# Side-chain edits to a minibinder against a bacterial SRPBCC family protein

Target, a bacterial SRPBCC family protein: MSAYAFVTRWRIRAPIDAVWAAVFHAERWPEWWPGLQRVEELAAGDGRYLGCGRRFVWKGALPYTLTVEMTTTRVEPPTLLESAATGELVGRGVWRLAPVEGGTSVRYDWNVSPAKRWMRRLDLVARPVFRWNHDVVMRRGERGLKRLLETAASMNRRDDALEKRLWPDAGGEDTQHQGGQHDLGQAAHRDR

Starting minibinder, 64 residues: MSLSDFPDETDDDFIRMFEELRRLKAEGRLTPSRVRRIVRRFLRKHPEMEPLVEVFVRAVLRLN

The site comprised a target loop and strand running from Ala61 to Thr67, the neighbouring Glu88 and Leu89, and a largely helical stretch from Lys116 to Trp132. In the starting complex, the binder's N-terminal loop lay alongside target Tyr64 and Thr65. Its first helix met target Trp118, Leu122 and nearby basic residues, while its third helix covered the hydrophobic surface around target Val125 and Val129.

Structures and outcomes were computed, not measured, with each effect reflecting how a prediction model rated the interface. Each design was made from, and compared with, the best so far, termed the incumbent.

## Ser2Asp

Ser2Asp was predicted to be advantageous and was carried forward. In the binder's N-terminal loop, serine had hydrogen-bonded to target Glu88, whereas aspartate bonded to target Thr65 and Thr67, including the latter's backbone. A carboxylate plausibly suited these donors better than an acidic neighbour, outweighing the loss of a hydrogen bond from binder Ser4 to target Glu88 and a salt bridge from binder Asp11 to target Lys116.

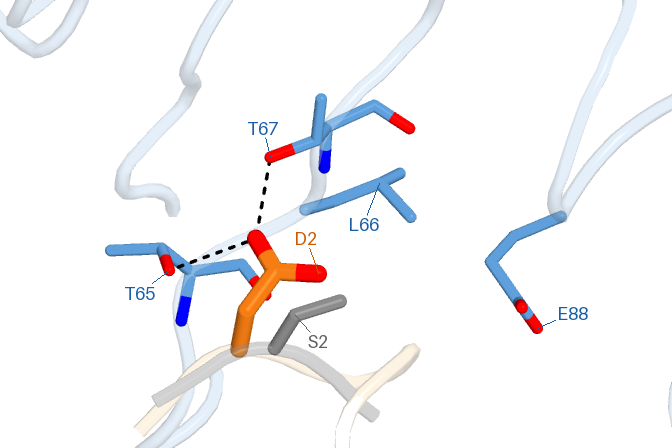
Ser2Asp, with the old side chain in gray, the new one in orange, and target Thr65, Leu66, Thr67 and Glu88 in blue. Only one of the repeated predictions is pictured each time, with dashes for its possible hydrogen bonds; the description keeps to bonds found in a majority of the models.

## Met1Phe/Asp2Leu/Pro51Tyr/Phe56Val

With Met1Phe/Asp2Leu/Pro51Tyr/Phe56Val, predicted affinity fell sharply, and the binder could not be placed reliably. Leucine could not reproduce the side-chain bonds of Asp2 to the target threonines, and valine was probably too small to span target Trp118, Val125, Ala126, Val129 and Phe130 as Phe56 had. Neither explanation was separable from the other edits.

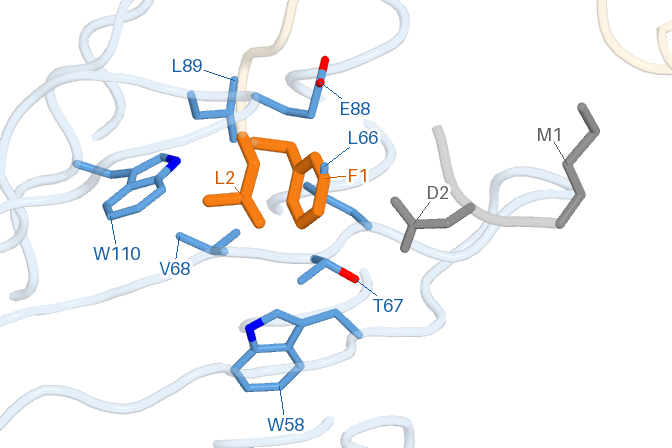
Asp2Leu and Met1Phe, laid onto the incumbent's pose, near target Leu66, Thr67, Glu88 and Leu89.

## Met1Phe/Asp12Asn/Phe18Tyr/Glu19Asp

The Met1Phe/Asp12Asn/Phe18Tyr/Glu19Asp design was predicted to bind more weakly and was set aside. In the first helix, Asn12 replaced a salt bridge to target Arg117 with a hydrogen bond, Tyr18 reached target Val125 as well as Leu122, and Asp19 preserved a salt bridge to target Arg121. Phe1 stayed against target Tyr64, which lost its bond to the backbone of binder Glu48. These mixed changes identified no single cause.

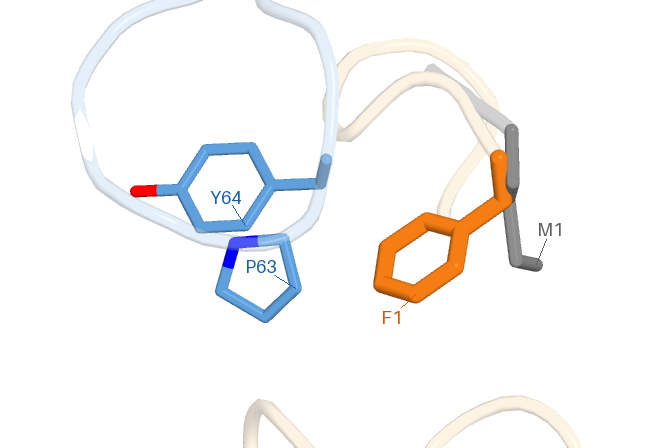
Met1Phe beside target Pro63 and Tyr64.

## Ser4Leu

Predicted affinity rose with Ser4Leu, which joined the incumbent. Serine in this loop position had rested against target Glu88 alone, while leucine also reached target Leu66 and Leu89. Burying a larger nonpolar side chain against these leucines probably accounted for the gain, although the salt bridge between binder Asp11 and target Lys116 also returned.

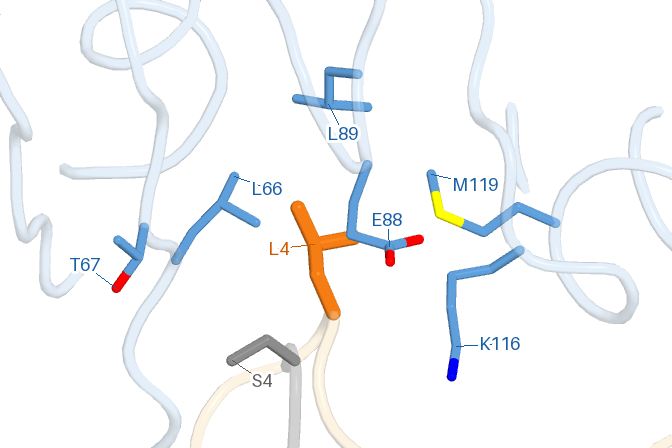
Ser4Leu among target Leu66, Glu88, Leu89 and Met119.

## Met1Pro/Leu3Ile/Phe18Met/Val35Ile

Met1Pro/Leu3Ile/Phe18Met/Val35Ile made the design more likely to bind, by the model, and all four edits were retained. Ile3 added target Trp118 and Leu66 to the contacts leucine had made with Tyr64 and Phe130, perhaps filling this hydrophobic cluster more fully. Both Pro1 and Ile3 maintained backbone pairing with target Thr65. Met18 kept target Leu122 but gave up Val125, and position 35, in the second helix, remained off the interface. No edit could be credited individually.

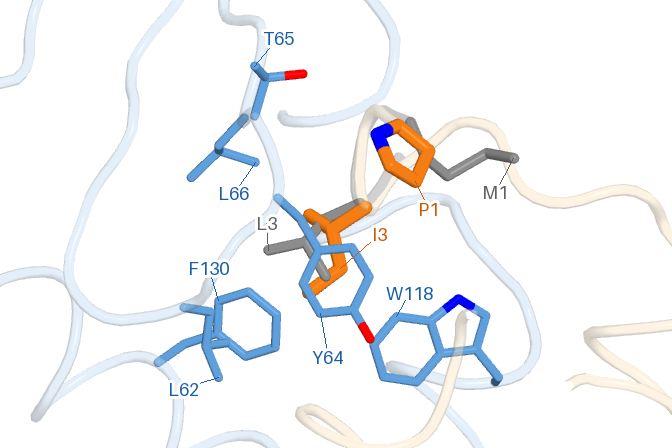
Leu3Ile and Met1Pro with target Tyr64, Thr65, Leu66, Trp118 and Phe130.

## Pro1Leu/Ile3Lys/Asp11Tyr/Phe14Met

Pro1Leu/Ile3Lys/Asp11Tyr/Phe14Met was predicted to be severely damaging and yielded no dependable complex. In the incumbent's arrangement, Lys3 would have brought a charge into the hydrophobic cluster occupied by isoleucine, a likely penalty. Tyr11 also removed the charge that had paired with target Lys116, and Met14 removed an aromatic ring from target Trp118 and Leu122, so several losses may have combined.

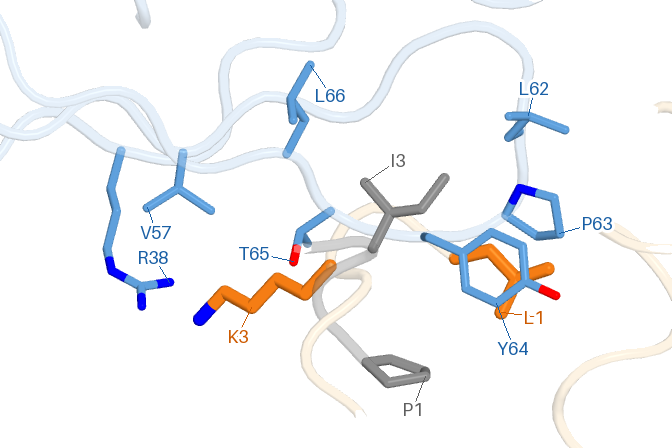
Ile3Lys and Pro1Leu, superimposed on the incumbent's pose, with target Pro63, Tyr64, Thr65 and Leu66.

## Pro1Thr

Pro1Thr was predicted to be tolerated, without a clear gain, so proline stayed. Threonine, like proline, lay against target Tyr64 and paired with the backbone of target Thr65. That hydrogen bond used only main-chain atoms, which may explain why the exchange mattered little.

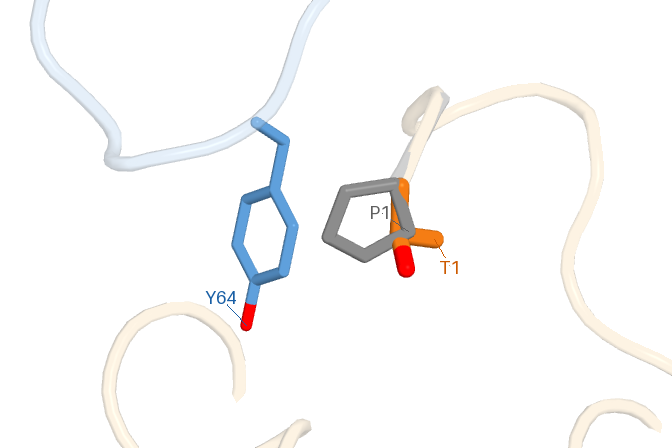
Pro1Thr next to target Tyr64.

## Phe6Leu/Asp11Glu/Arg22Ile/Pro51Gly

The Phe6Leu/Asp11Glu/Arg22Ile/Pro51Gly design was predicted to bind more tightly and became the incumbent. Loop position 6 shifted from target Tyr64 to Trp118. The longer Glu11 formed a salt bridge with target Arg117 instead of Lys116 and hydrogen-bonded to the Trp118 backbone.

Where Arg22 had only grazed target Leu124, Ile22 settled against Val125, and binder Leu63 gained contact with both. Gly51 gave up most of proline's contact with target Pro63 and Tyr64. Wider nonpolar coverage of the target's helical stretch was a plausible benefit, although the edits were not tested separately.

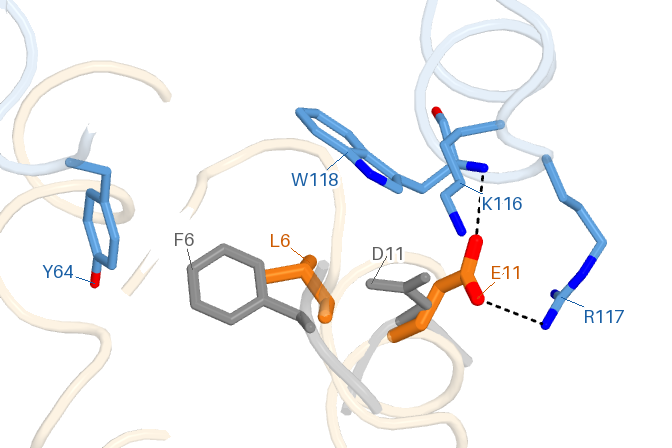
Asp11Glu and Phe6Leu with target Tyr64, Lys116, Arg117 and Trp118.

## Leu6Ser/Phe14Met/Ile15Val

Leu6Ser/Phe14Met/Ile15Val left the design far less likely to bind, by the model. Ser6 lost leucine's hold on target Trp118. In the first helix, Met14 and Val15 still touched that tryptophan, but the former lost target Leu122 and the latter Arg117 and Arg121. Hydrogen bonds from binder Pro1 and Asp2 to target Thr65 also disappeared, suggesting that thinner packing around Trp118 loosened the N-terminal loop as well.

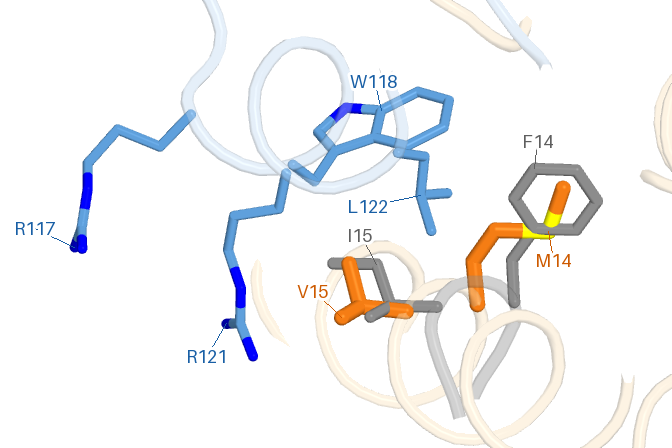
Ile15Val and Phe14Met with target Arg117, Trp118, Arg121 and Leu122.

## Leu6His

Leu6His alone caused a large fall in predicted affinity. Unlike leucine, which had leaned on target Trp118, histidine found no consistent partner, and the binder adopted a different pose. The polar ring appeared to be a poor substitute for a hydrophobic side chain here, in keeping with the preceding design containing Ser6.

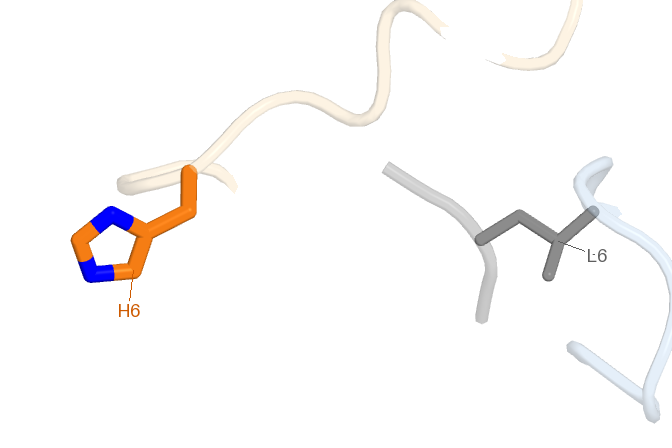
Leu6His, with the old binder laid onto the new pose and no target residue near enough to be drawn.

## Asp8Pro/Arg41Lys/Val55Ile

Asp8Pro/Arg41Lys/Val55Ile was predicted to be advantageous, and the three edits were kept. Positions 8 and 41 had no persistent target contact before or after, and Ile55, in the third helix, met target Leu62, Val129 and Trp132 just as valine had. The contacts therefore did not explain the gain. Isoleucine may have filled the patch more snugly, or proline may have stabilised the beginning of the first helix.

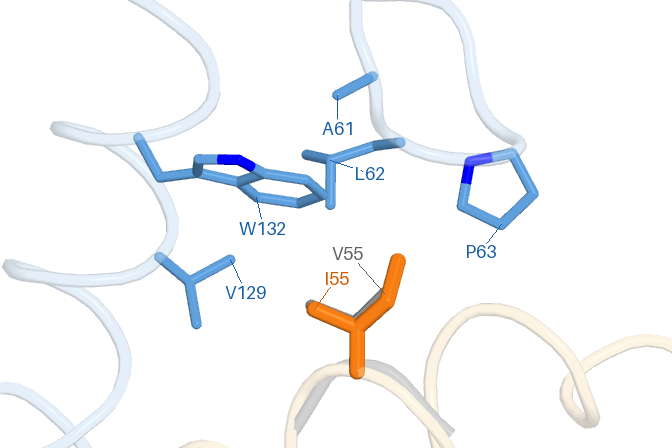
Val55Ile among target Leu62, Pro63, Val129 and Trp132.

## Pro1Leu/Glu11His/Ile55Lys

The Pro1Leu/Glu11His/Ile55Lys design was predicted to bind much more weakly, and its position on the target was uncertain. Lys55 would have set a charge against the nonpolar patch of target Leu62, Val129 and Trp132, while His11 removed the carboxylate that had bonded to the target Trp118 backbone. Either could have been costly, and a contribution from Leu1 was not excluded.

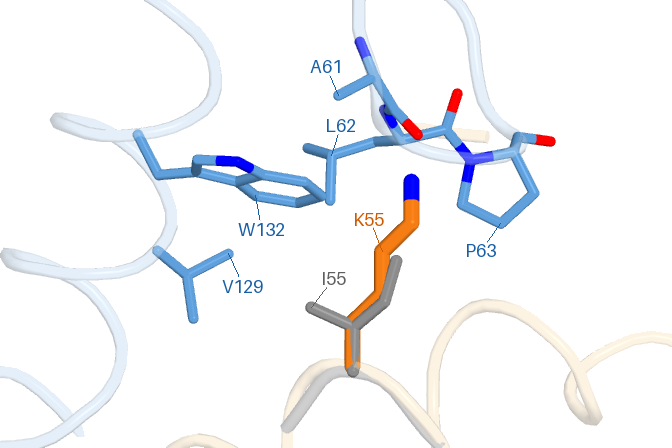
Ile55Lys, overlaid on the incumbent's pose, with target Leu62, Val129 and Trp132.

## Leu6Met

Leu6Met left predicted affinity essentially unchanged and was not adopted. Leucine in the incumbent touched target Tyr64 and Trp118, and methionine kept only Trp118, while the backbone of binder Glu48 gained a bond to Tyr64. Set beside the histidine result, this suggested that nonpolar character mattered more than exact shape at position 6.

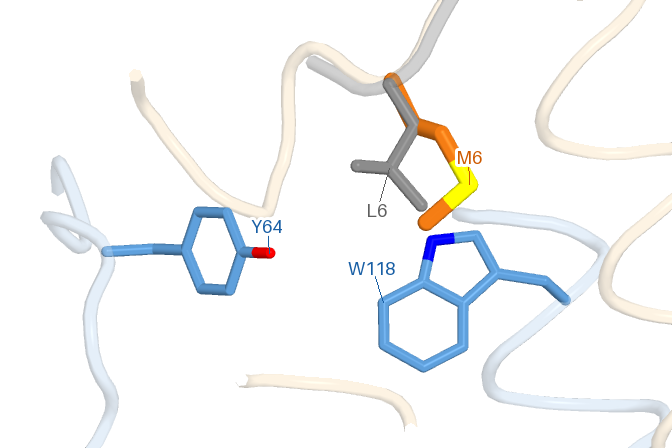
Leu6Met with target Tyr64 and Trp118.

## Leu4Asn/Leu6Phe/Ile15Thr/Leu52Met

Leu4Asn/Leu6Phe/Ile15Thr/Leu52Met was predicted to be highly damaging, with no trustworthy binding mode. Leu4 had nestled among target Leu66, Glu88, Leu89 and Met119, and Ile15 had lain against target Arg117, Trp118 and Arg121. Making both positions polar was the likeliest cause, since earlier incumbents had accommodated Phe6. The effect of replacing Leu52, next to target Tyr64, remained unresolved.

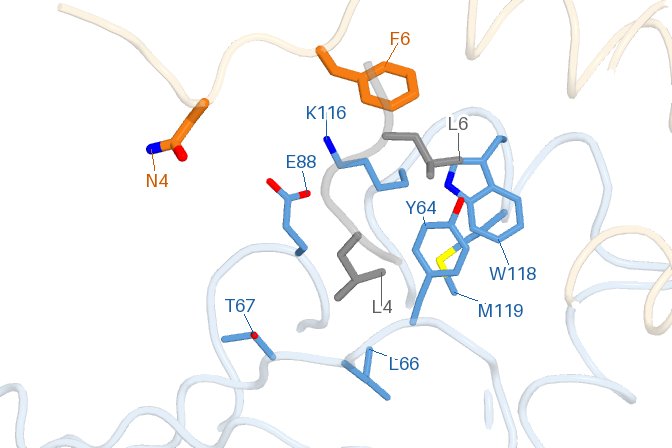
Leu4Asn and Leu6Phe, laid onto the incumbent's pose, with target Tyr64, Leu66, Glu88, Trp118 and Met119.

## Asp12Lys

With Asp12Lys, the design was about as likely to bind as before, by the model, and the incumbent stood. The charge reversal in the first helix abolished a salt bridge to target Arg117, and lysine made no lasting contact. Binder Glu11 also lost its bond to the target Trp118 backbone. These polar interactions apparently contributed little, perhaps because water competed for them.

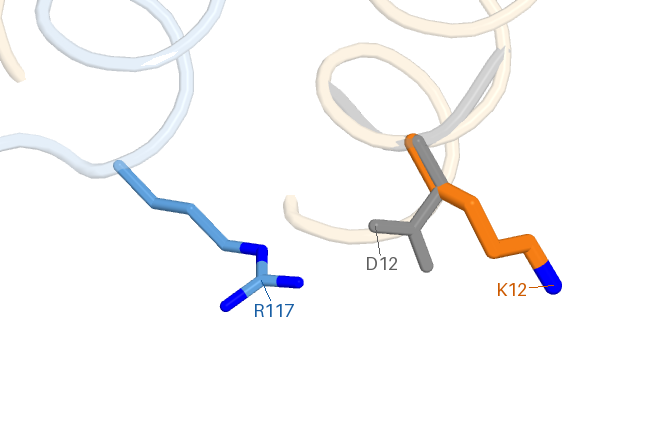
Asp12Lys near target Arg117.

## Phe56Leu

Predicted affinity fell with Phe56Leu, so phenylalanine was retained. From the third helix, its ring had spanned target Trp118, Val125, Ala126 and Val129, whereas leucine reached only Trp118 and Val129. The smaller side chain probably left this surface underfilled, and new hydrogen bonds elsewhere, to target Tyr64 and Arg117, did not compensate.

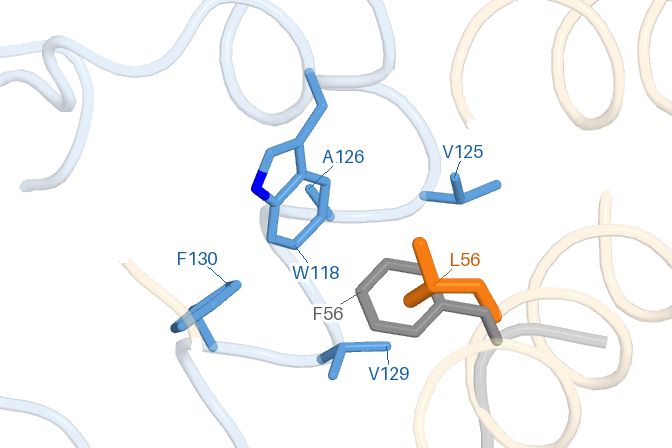
Phe56Leu facing target Trp118, Val125, Ala126, Val129 and Phe130.

## Pro1Ser/Ile15Val/Phe56Tyr/Leu63Val

The Pro1Ser/Ile15Val/Phe56Tyr/Leu63Val design was predicted to bind far more weakly. Tyr56 kept the contacts of phenylalanine but may have buried a hydroxyl against nonpolar surface. Val63 lost target Val125, Val15 traded target Arg117 for Leu122, and Ser1 kept the backbone pairing with target Thr65 while losing a further bond to it. Binder Glu11 and Asp12 also lost polar contacts. None of these modest changes clearly explained so large a fall.

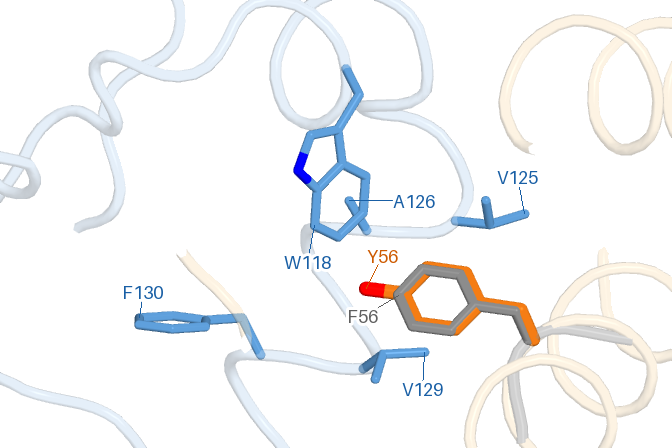
Phe56Tyr with target Trp118, Val125, Ala126, Val129 and Phe130.

## The accumulated edits and the target's preferences

The best design overall was the incumbent established by Asp8Pro/Arg41Lys/Val55Ile. It also carried Ser2Asp, Ser4Leu, Met1Pro/Leu3Ile/Phe18Met/Val35Ile and Phe6Leu/Asp11Glu/Arg22Ile/Pro51Gly. Its interface was modelled with confidence, and it was predicted to bind far more tightly than the starting minibinder.

Final sequence: PDILDLPPETEDDFIRMMEELIRLKAEGRLTPSRIRRIVRKFLRKHPEMEGLVEIFVRAVLRLN

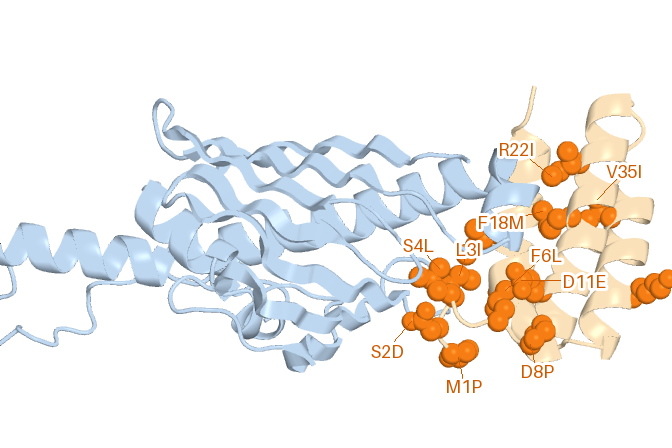
The final complex, with the target in pale blue, the binder in pale orange and side chains that differ from the start as orange spheres.

The predictions favored a binder whose N-terminal loop paired with the backbone of target Thr65, with aspartate at position 2 bonding to target Thr65 and Thr67. They preferred hydrophobic side chains along the rest of this anchor: isoleucine at 3 among the target's aromatics, leucine at 4 against target Leu66 and Leu89, and leucine or methionine at 6 against target Trp118. Position 1 accepted proline or threonine.

On the binder's helices, the favored arrangement placed Phe14 and Ile15 around target Trp118, isoleucine at 55 against target Leu62, Val129 and Trp132, and phenylalanine rather than leucine at 56. Binder Ile22 and Leu63 extended this nonpolar surface over target Val125, whereas the salt bridge from position 12 appeared dispensable. The predictions argued against histidine at 6 and, on the less direct evidence of combined edits, against polar or charged residues at 3, 4, 15 and 55 and smaller side chains around target Trp118.